Student: The target is a DNA-binding helix-turn-helix protein from Bacillota.

Target sequence: MDYYEIGQRIRKIRKAHGLSQESLAERVGISNTHMSHIETGNTKLSLPVLVALADALDVCTDDFLHKRSTFVRSASIDAIIQILNACTTLQIKIIEDILKATKTSLDQHL

Starting nanobody sequence: EVQLLESGGGLVQPGGSLRLSCAASGFTLSDYSMSWVRQAPGKGPEWVSGIFIRGSYIYYADSVKGRFTISRDNSKNTLYLQMNSLRAEDTAVYYCARMNLDESPFDSAYRGQGTLVTVSS

The predicted pose of the binder on its target:
Amino acid sequence: MDYYEIGQRIRKIRKAHGLSQESLAERVGISNTHMSHIETGNTKLSLPVLVALADALDVCTDDFLHKRSTFVRSASIDAIIQILNACTTLQIKIIEDILKATKTSLDQHL
Amino acid sequence: EVQLLESGGGLVQPGGSLRLSCAASGFTLSDYSMSWVRQAPGKGPEWVSGIFIRGSYIYYADSVKGRFTISRDNSKNTLYLQMNSLRAEDTAVYYCARMNLDESPFDSAYRGQGTLVTVSS
């Protein structure tokens, strides 16, 4: 377990939310010193604190533990999931094709 | 001004039910991890249950699992604790508080006055 890399991912995601260390620490119920030590990898992150941070930053705990693009769970993602849950397998396949085409166009023009 | 006002406590027989309410004012309850803590006569504070900011994770002390349910209504800025199958050992003053994960079961700067629950025959 590389606590330095985990801490850097937490910091990156926190900054993407526009939150200071102080604000995030206050909201999840840890001290400012504890928050700083987590982000610099100077403490072993406990499971309750890891879960609290993931919940507060609207991500899965896996987003802290692995090297990959940050995927921020949001109200928009929740709405998309609700739509998909109401769809048949065929409808999901059609949606998938549209999403791929849309992403391709975005990549070409941006 | 930040305030938390607990209500719904009282005297109940073993096996009974109560619902505690905690009305928050001066801050948005859903911006903070929240907890219920209790303190029985002559004992230290005991963490009962907690709900994280987005409600993705909910925690219960082993002694109350399956009997108590934490919830909240963000439109009313209110936290709840539904207590079922009450036992004499549940007798305590119950506090609503912002969660403290470091040392204390609750953040003493941001807790209510408490509501007394007495479970007795």

All structures and effects on binding here are predictions rather than measurements, and they may be mistaken.

What does Ser33→Gly in the binder's CDR1 do?

Tutor: It is expected to make little difference. Ser33 rests against target Val28 and forms a backbone-to-backbone hydrogen bond with target Arg27, whereas glycine only grazes Arg27. The contacts don't explain why that loss costs so little. The starting design stays.

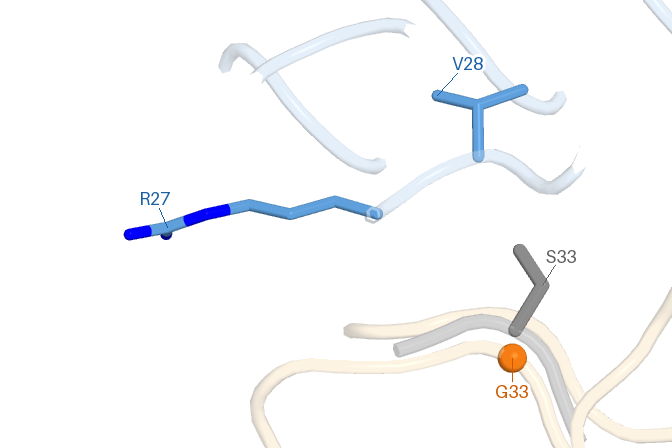
Ser33→Gly beside target Arg27 and Val28, with the old side chain in gray, the new in orange and target residues in blue. Only one of the repeated predictions is pictured each time, with dashes for its possible hydrogen bonds; the text counts only contacts that most of the models share.

Student: And Ser33→Ala?

Tutor: That is expected to help greatly. Alanine keeps both the backbone bond to target Arg27 and the packing on target Val28. A methyl group probably suits that nonpolar neighbor better than serine's hydroxyl, while glycine has no side chain to offer. This mutant becomes the best design so far.

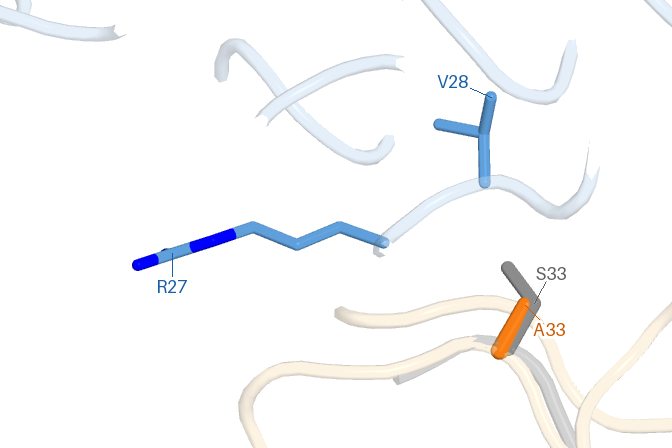
Ser33→Ala with target Arg27 and Val28.

Student: With Ala33 in place, what about Asp102→Leu in CDR3?

Tutor: It is expected to hurt badly. Asp102 lies against target Ile30 and hydrogen-bonds to target His34 and to both the backbone and side chain of target Ser31. Leucine's side chain can form none of those bonds, which may be why the mutant has no reliable predicted placement.

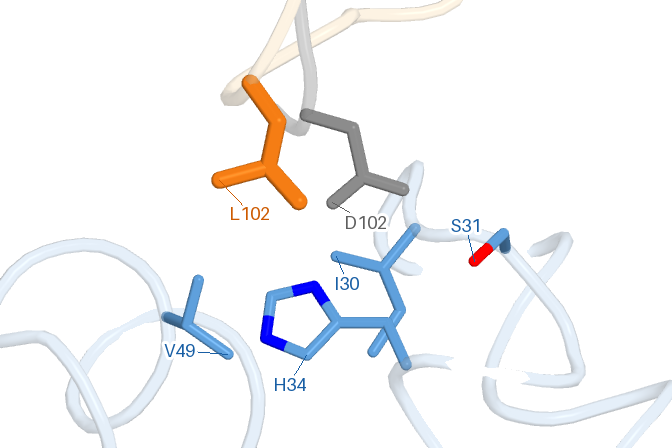
Asp102→Leu laid onto the earlier design's pose, with target Ile30, Ser31, His34 and Val49.

Student: How does Met99→Glu, in the same loop, fare?

Tutor: This substitution is expected to hurt a great deal. Met99 only brushes target Val28 and Gly29, yet with glutamate the binder's position becomes uncertain. Such light contacts don't account for that; perhaps a charge is poorly tolerated where the nonpolar methionine sits.

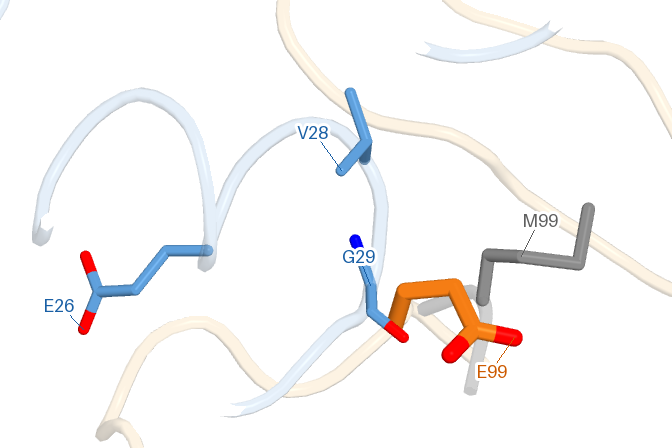
Met99→Glu overlaid on the earlier design's pose, near target Glu26, Val28 and Gly29.

Student: What about its neighbor, Asn100→Leu?

Tutor: Leucine is expected to hurt. Both residues make only glancing contact with target Gly29, and the mutant even gains a salt bridge between binder Asp31 and target Arg27. The contacts leave the setback unexplained, though asparagine might help shape CDR3.

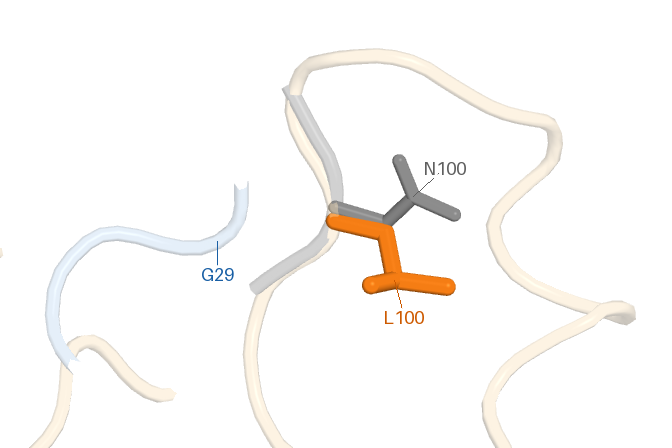
Asn100→Leu next to target Gly29.

Student: Over in CDR2, what happens with Phe52→Tyr?

Tutor: No real change is expected. Either ring packs against target Val51, Ala52 and Asp55, and tyrosine adds a hydrogen bond to the backbone of target Pro48. That bond may only repay the cost of taking the hydroxyl out of water. Phe52 stays.

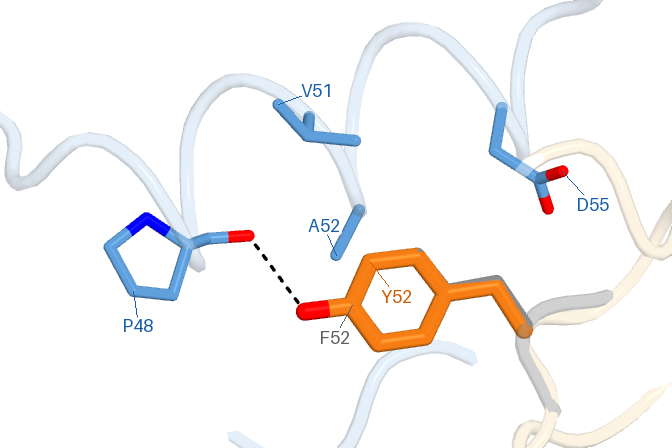
Phe52→Tyr among target Pro48, Val51, Ala52 and Asp55.

Student: And the binder's Gly55→Asn, also in CDR2?

Tutor: It is expected to hurt severely. The glycine's backbone hydrogen-bonds to target Asp55, but asparagine hardly reaches that residue, and binder Phe52 loses its packing on target Val51. Glycine allows unusually tight turns, so replacing it may reshape the loop and disturb its neighbors.

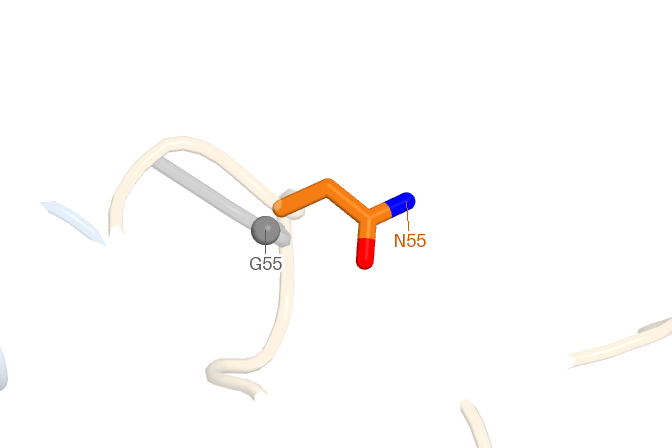
Gly55→Asn with the old binder laid onto the new pose and no target residue close enough to be drawn.

Student: What does Asp102→Gln do?

Tutor: Glutamine is expected to hurt. It retains the packing on target Ile30 and the hydrogen bonds to target Ser31, but merely leans on target His34 instead of bonding to it. The shorter, negatively charged aspartate seems better suited to engaging serine and histidine together.

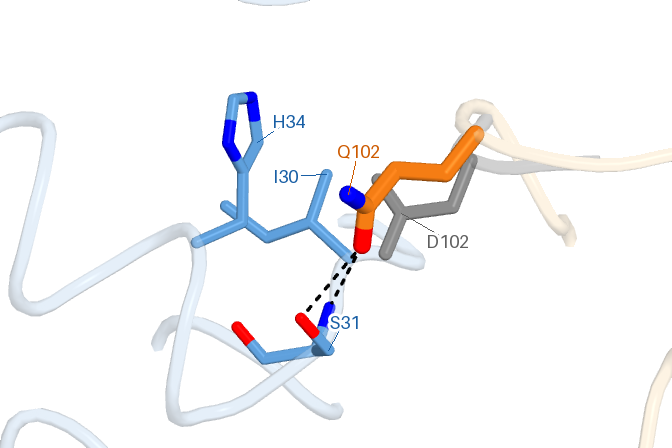
Asp102→Gln with target Ile30, Ser31 and His34.

Student: How about Asn100→Thr?

Tutor: This one is expected to hurt as well. Threonine skims target Gly29 just as asparagine does, so the contacts offer no reason. Since threonine is polar too, polarity alone is apparently not what this position needs.

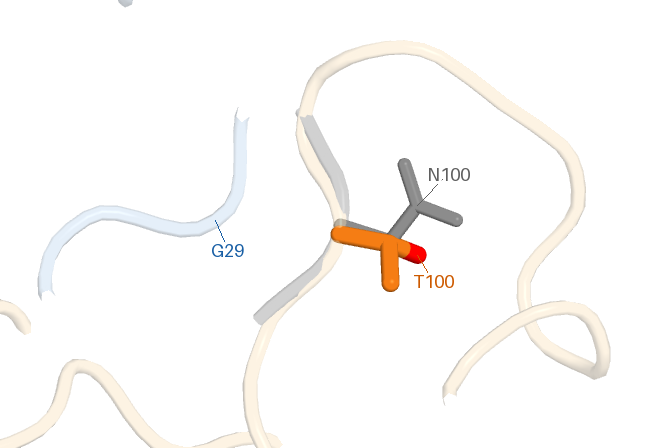
Asn100→Thr beside target Gly29.

Student: Back in CDR1, what comes of Tyr32→His?

Tutor: It is expected to hurt substantially. Tyr32 lies across target Glu26 and Arg27, while histidine holds on to Glu26 alone. The smaller ring probably cannot span both residues and leaves the arginine less well covered.

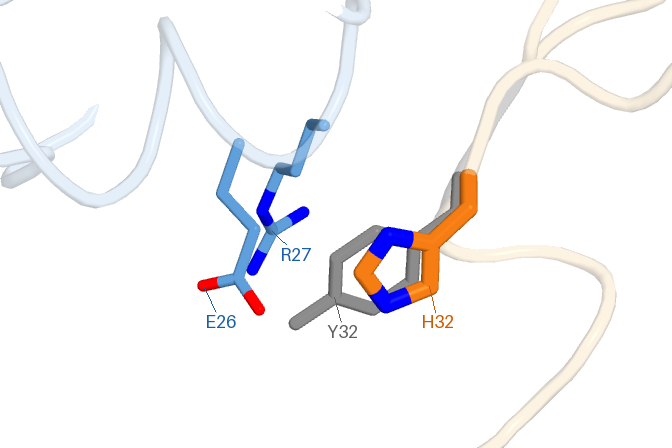
Tyr32→His with target Glu26 and Arg27.

Student: And Ser56→Gly in CDR2?

Tutor: Removing that side chain is expected to hurt. Ser56 hydrogen-bonds to target Asp55 through both its backbone and its hydroxyl, and glycine is left with only a faint contact. A hydroxyl is a good partner for a carboxylate, and the added flexibility may loosen the backbone bond too.

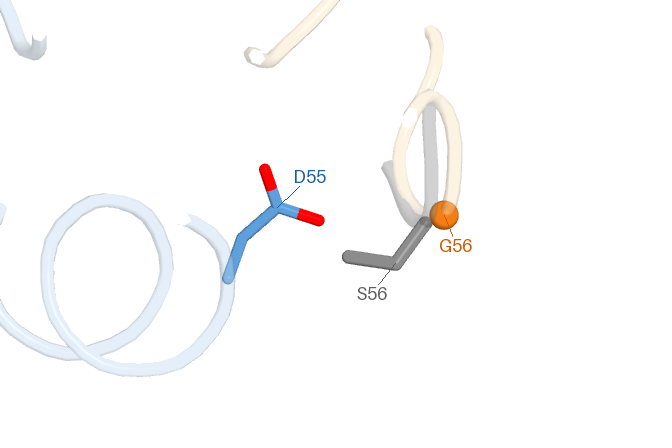
Ser56→Gly near target Asp55, with the old binder laid onto the new pose.

Student: What is the prediction for Ile53→Trp?

Tutor: Tryptophan is expected to hurt sharply. Ile53, in CDR2, nestles against target Arg27 and Ala56 while its backbone bonds to target Asp55. The mutant has no dependable binding arrangement, plausibly because the bulky double ring does not fit that space.

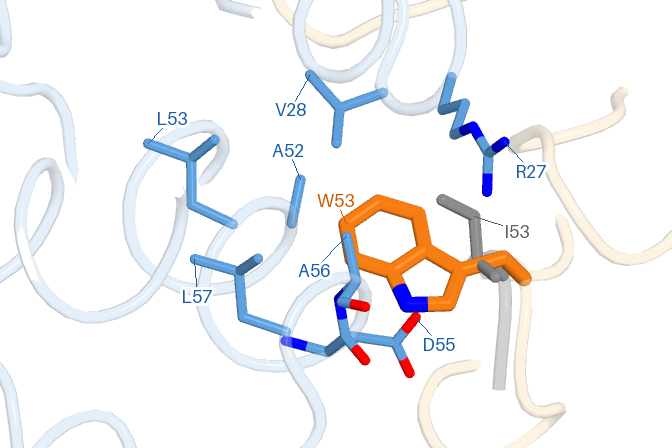
Ile53→Trp laid onto the earlier design's pose, among target residues including Arg27, Val28, Asp55 and Ala56.

Student: How does Asp102→Val compare with the best design so far?

Tutor: It is expected to hurt a lot. Valine touches target Ile30 and His34, but the hydrogen bonds to target Ser31 and His34 are gone. Nonpolar packing appears to be a poor replacement for them.

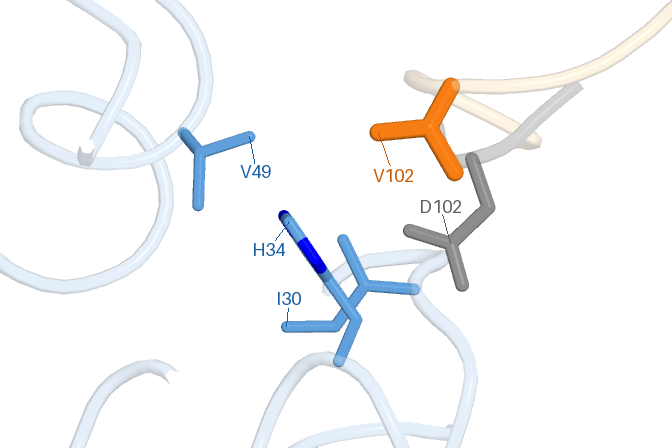
Asp102→Val with target Ile30, His34 and Val49, the old binder laid onto the new pose.

Student: What about Arg54→Gly in CDR2?

Tutor: That is expected to hurt heavily. Arg54 packs along target Asp55 and Asp58, and bonds to Asp55 through both its own backbone and its side chain. With glycine, no trustworthy pose emerges. A long, positive side chain likely suits this acidic patch.

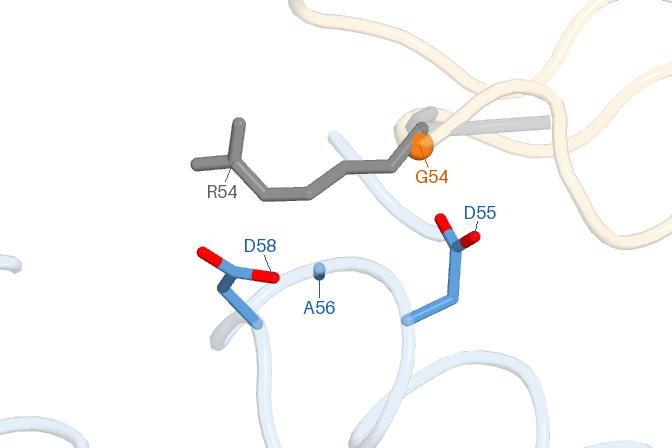
Arg54→Gly overlaid on the earlier design's pose, with target Asp55, Ala56 and Asp58.

Student: And Ile53→Val?

Tutor: Valine is expected to help. It preserves the packing on target Arg27 and Ala56 and the backbone bond to target Asp55, while binder Asp31 gains a salt bridge to Arg27. A slightly smaller side chain may settle more easily into a tight space, consistent with the tryptophan result. The bridge may contribute, but it also appears with Asn100→Leu, so it guarantees nothing. The best design so far now carries Ala33 and Val53.

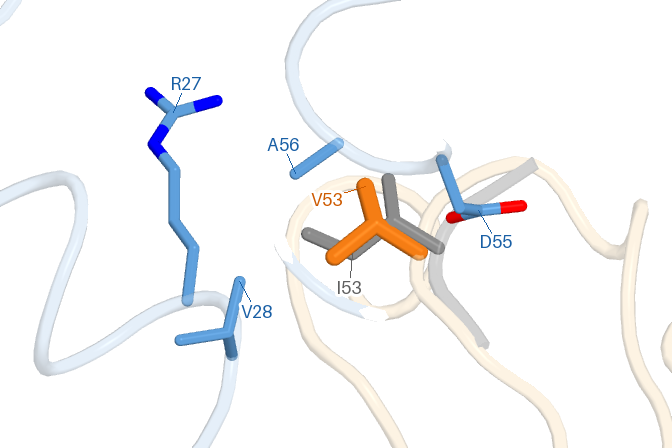
Ile53→Val with target Arg27, Val28, Asp55 and Ala56.

Student: What does Phe52→Tyr do alongside Val53?

Tutor: Again it is expected to be roughly neutral. The ring still sits on target Val51, Ala52 and Asp55, and tyrosine again bonds to the backbone of target Pro48. The shared aromatic packing seems to be what counts, and Phe52 is retained.

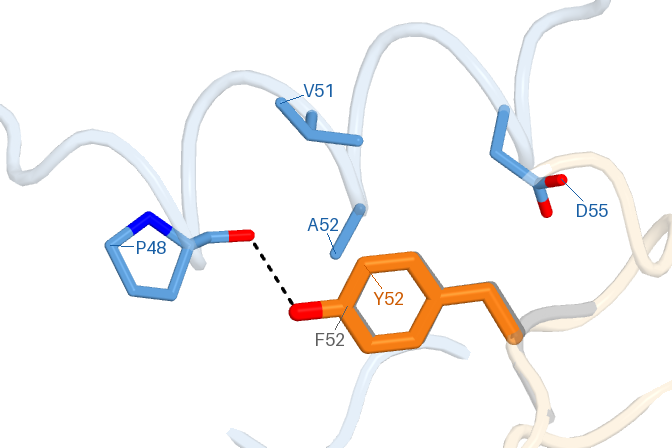
Phe52→Tyr beside target Pro48, Val51, Ala52 and Asp55.

Student: And Arg54→Gly on this background?

Tutor: Here too it is expected to hurt greatly. Arg54 now forms a salt bridge with target Asp58, besides packing on it and on target Asp55 and keeping its backbone bond to Asp55. The glycine mutant cannot be placed with confidence, which again suggests that the arginine anchors this loop.

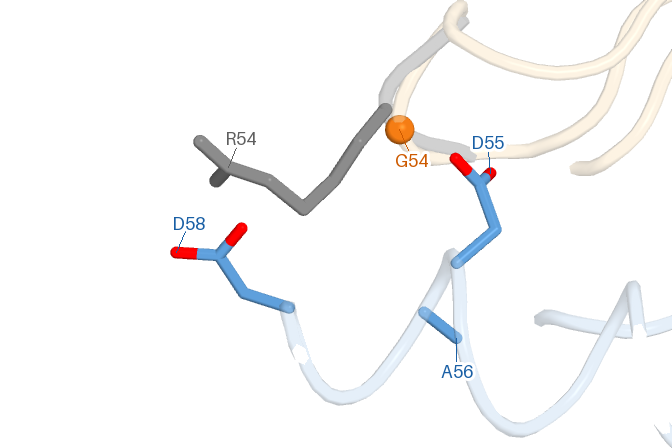
Arg54→Gly with target Asp55, Ala56 and Asp58.

Student: What happens with Asp102→Arg?

Tutor: Reversing the charge is expected to hurt severely. Aspartate's packing on target Ile30 and its bonds to target Ser31 and His34 give way to an uncertain pose. Arginine is much longer, and its side chain donates hydrogen bonds where this site seems to want an acceptor. That would fit glutamine, which can accept them, being the mildest replacement.

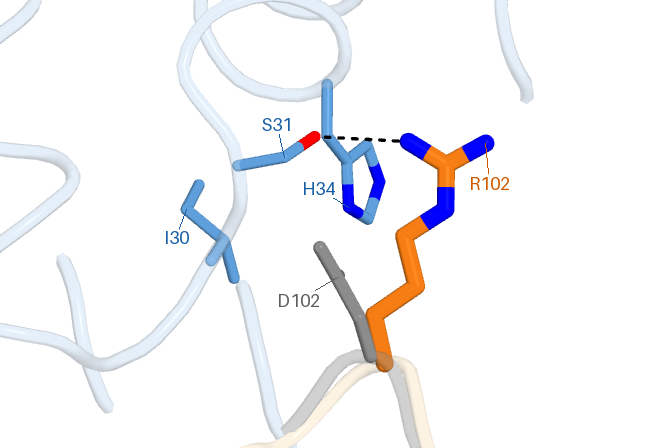
Asp102→Arg with target Ile30, Ser31 and His34.

Student: How does Asn100→Thr fare with Val53 present?

Tutor: On this background it is expected to hurt badly. Both residues scarcely meet target Gly29, and binder Leu101 actually gains packing on target Ile30, so the contacts don't explain it. An effect on loop shape remains a guess that fits both leucine and threonine.

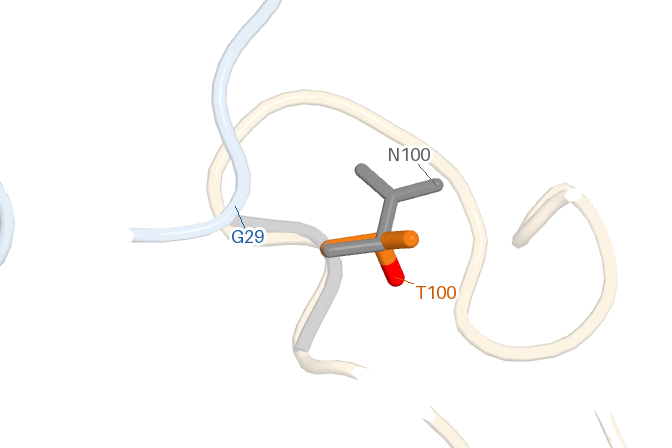
Asn100→Thr near target Gly29.

Student: Which design comes out best overall?

Tutor: The one with Ser33→Ala and Ile53→Val. It is predicted to bind far better than the starting design, with moderate confidence in its modelled interface.

Its sequence: EVQLLESGGGLVQPGGSLRLSCAASGFTLSDYAMSWVRQAPGKGPEWVSGIFVRGSYIYYADSVKGRFTISRDNSKNTLYLQMNSLRAEDTAVYYCARMNLDESPFDSAYRGQGTLVTVSS

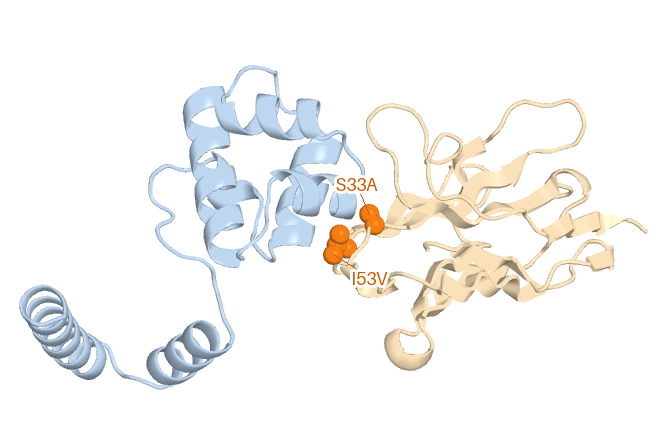
The whole final complex, with the target in pale blue, the binder in pale orange and the side chains of binder Ala33 and Val53 as orange spheres.

Student: So what does this target want from a binder?

Tutor: The predictions favor a CDR2 built around target Asp55, with backbone hydrogen bonds from binder Val53, Arg54, Gly55 and Ser56, plus the serine's hydroxyl. Binder position 53 does best with a compact nonpolar side chain, 54 with an arginine reaching target Asp58, and 55 with glycine. Either phenylalanine or tyrosine serves at 52, joining binder Tyr57 against target Val51.

In CDR1, they favor a small nonpolar Ala33 against target Val28 and the broad ring of Tyr32 across target Glu26 and Arg27, with binder Asp31 pairing with that arginine. In CDR3, Leu101 bonds backbone to backbone with target Gly29 and packs on target Val49, while Asp102 supplies a short hydrogen-bond acceptor for target Ser31 and His34.

The predictions argue against great bulk at binder position 53, glycine at 54 or 56, asparagine at 55, histidine at 32, and nonpolar or positive side chains at 102. They also favor keeping binder Met99 and Asn100, even though both hardly touch the target.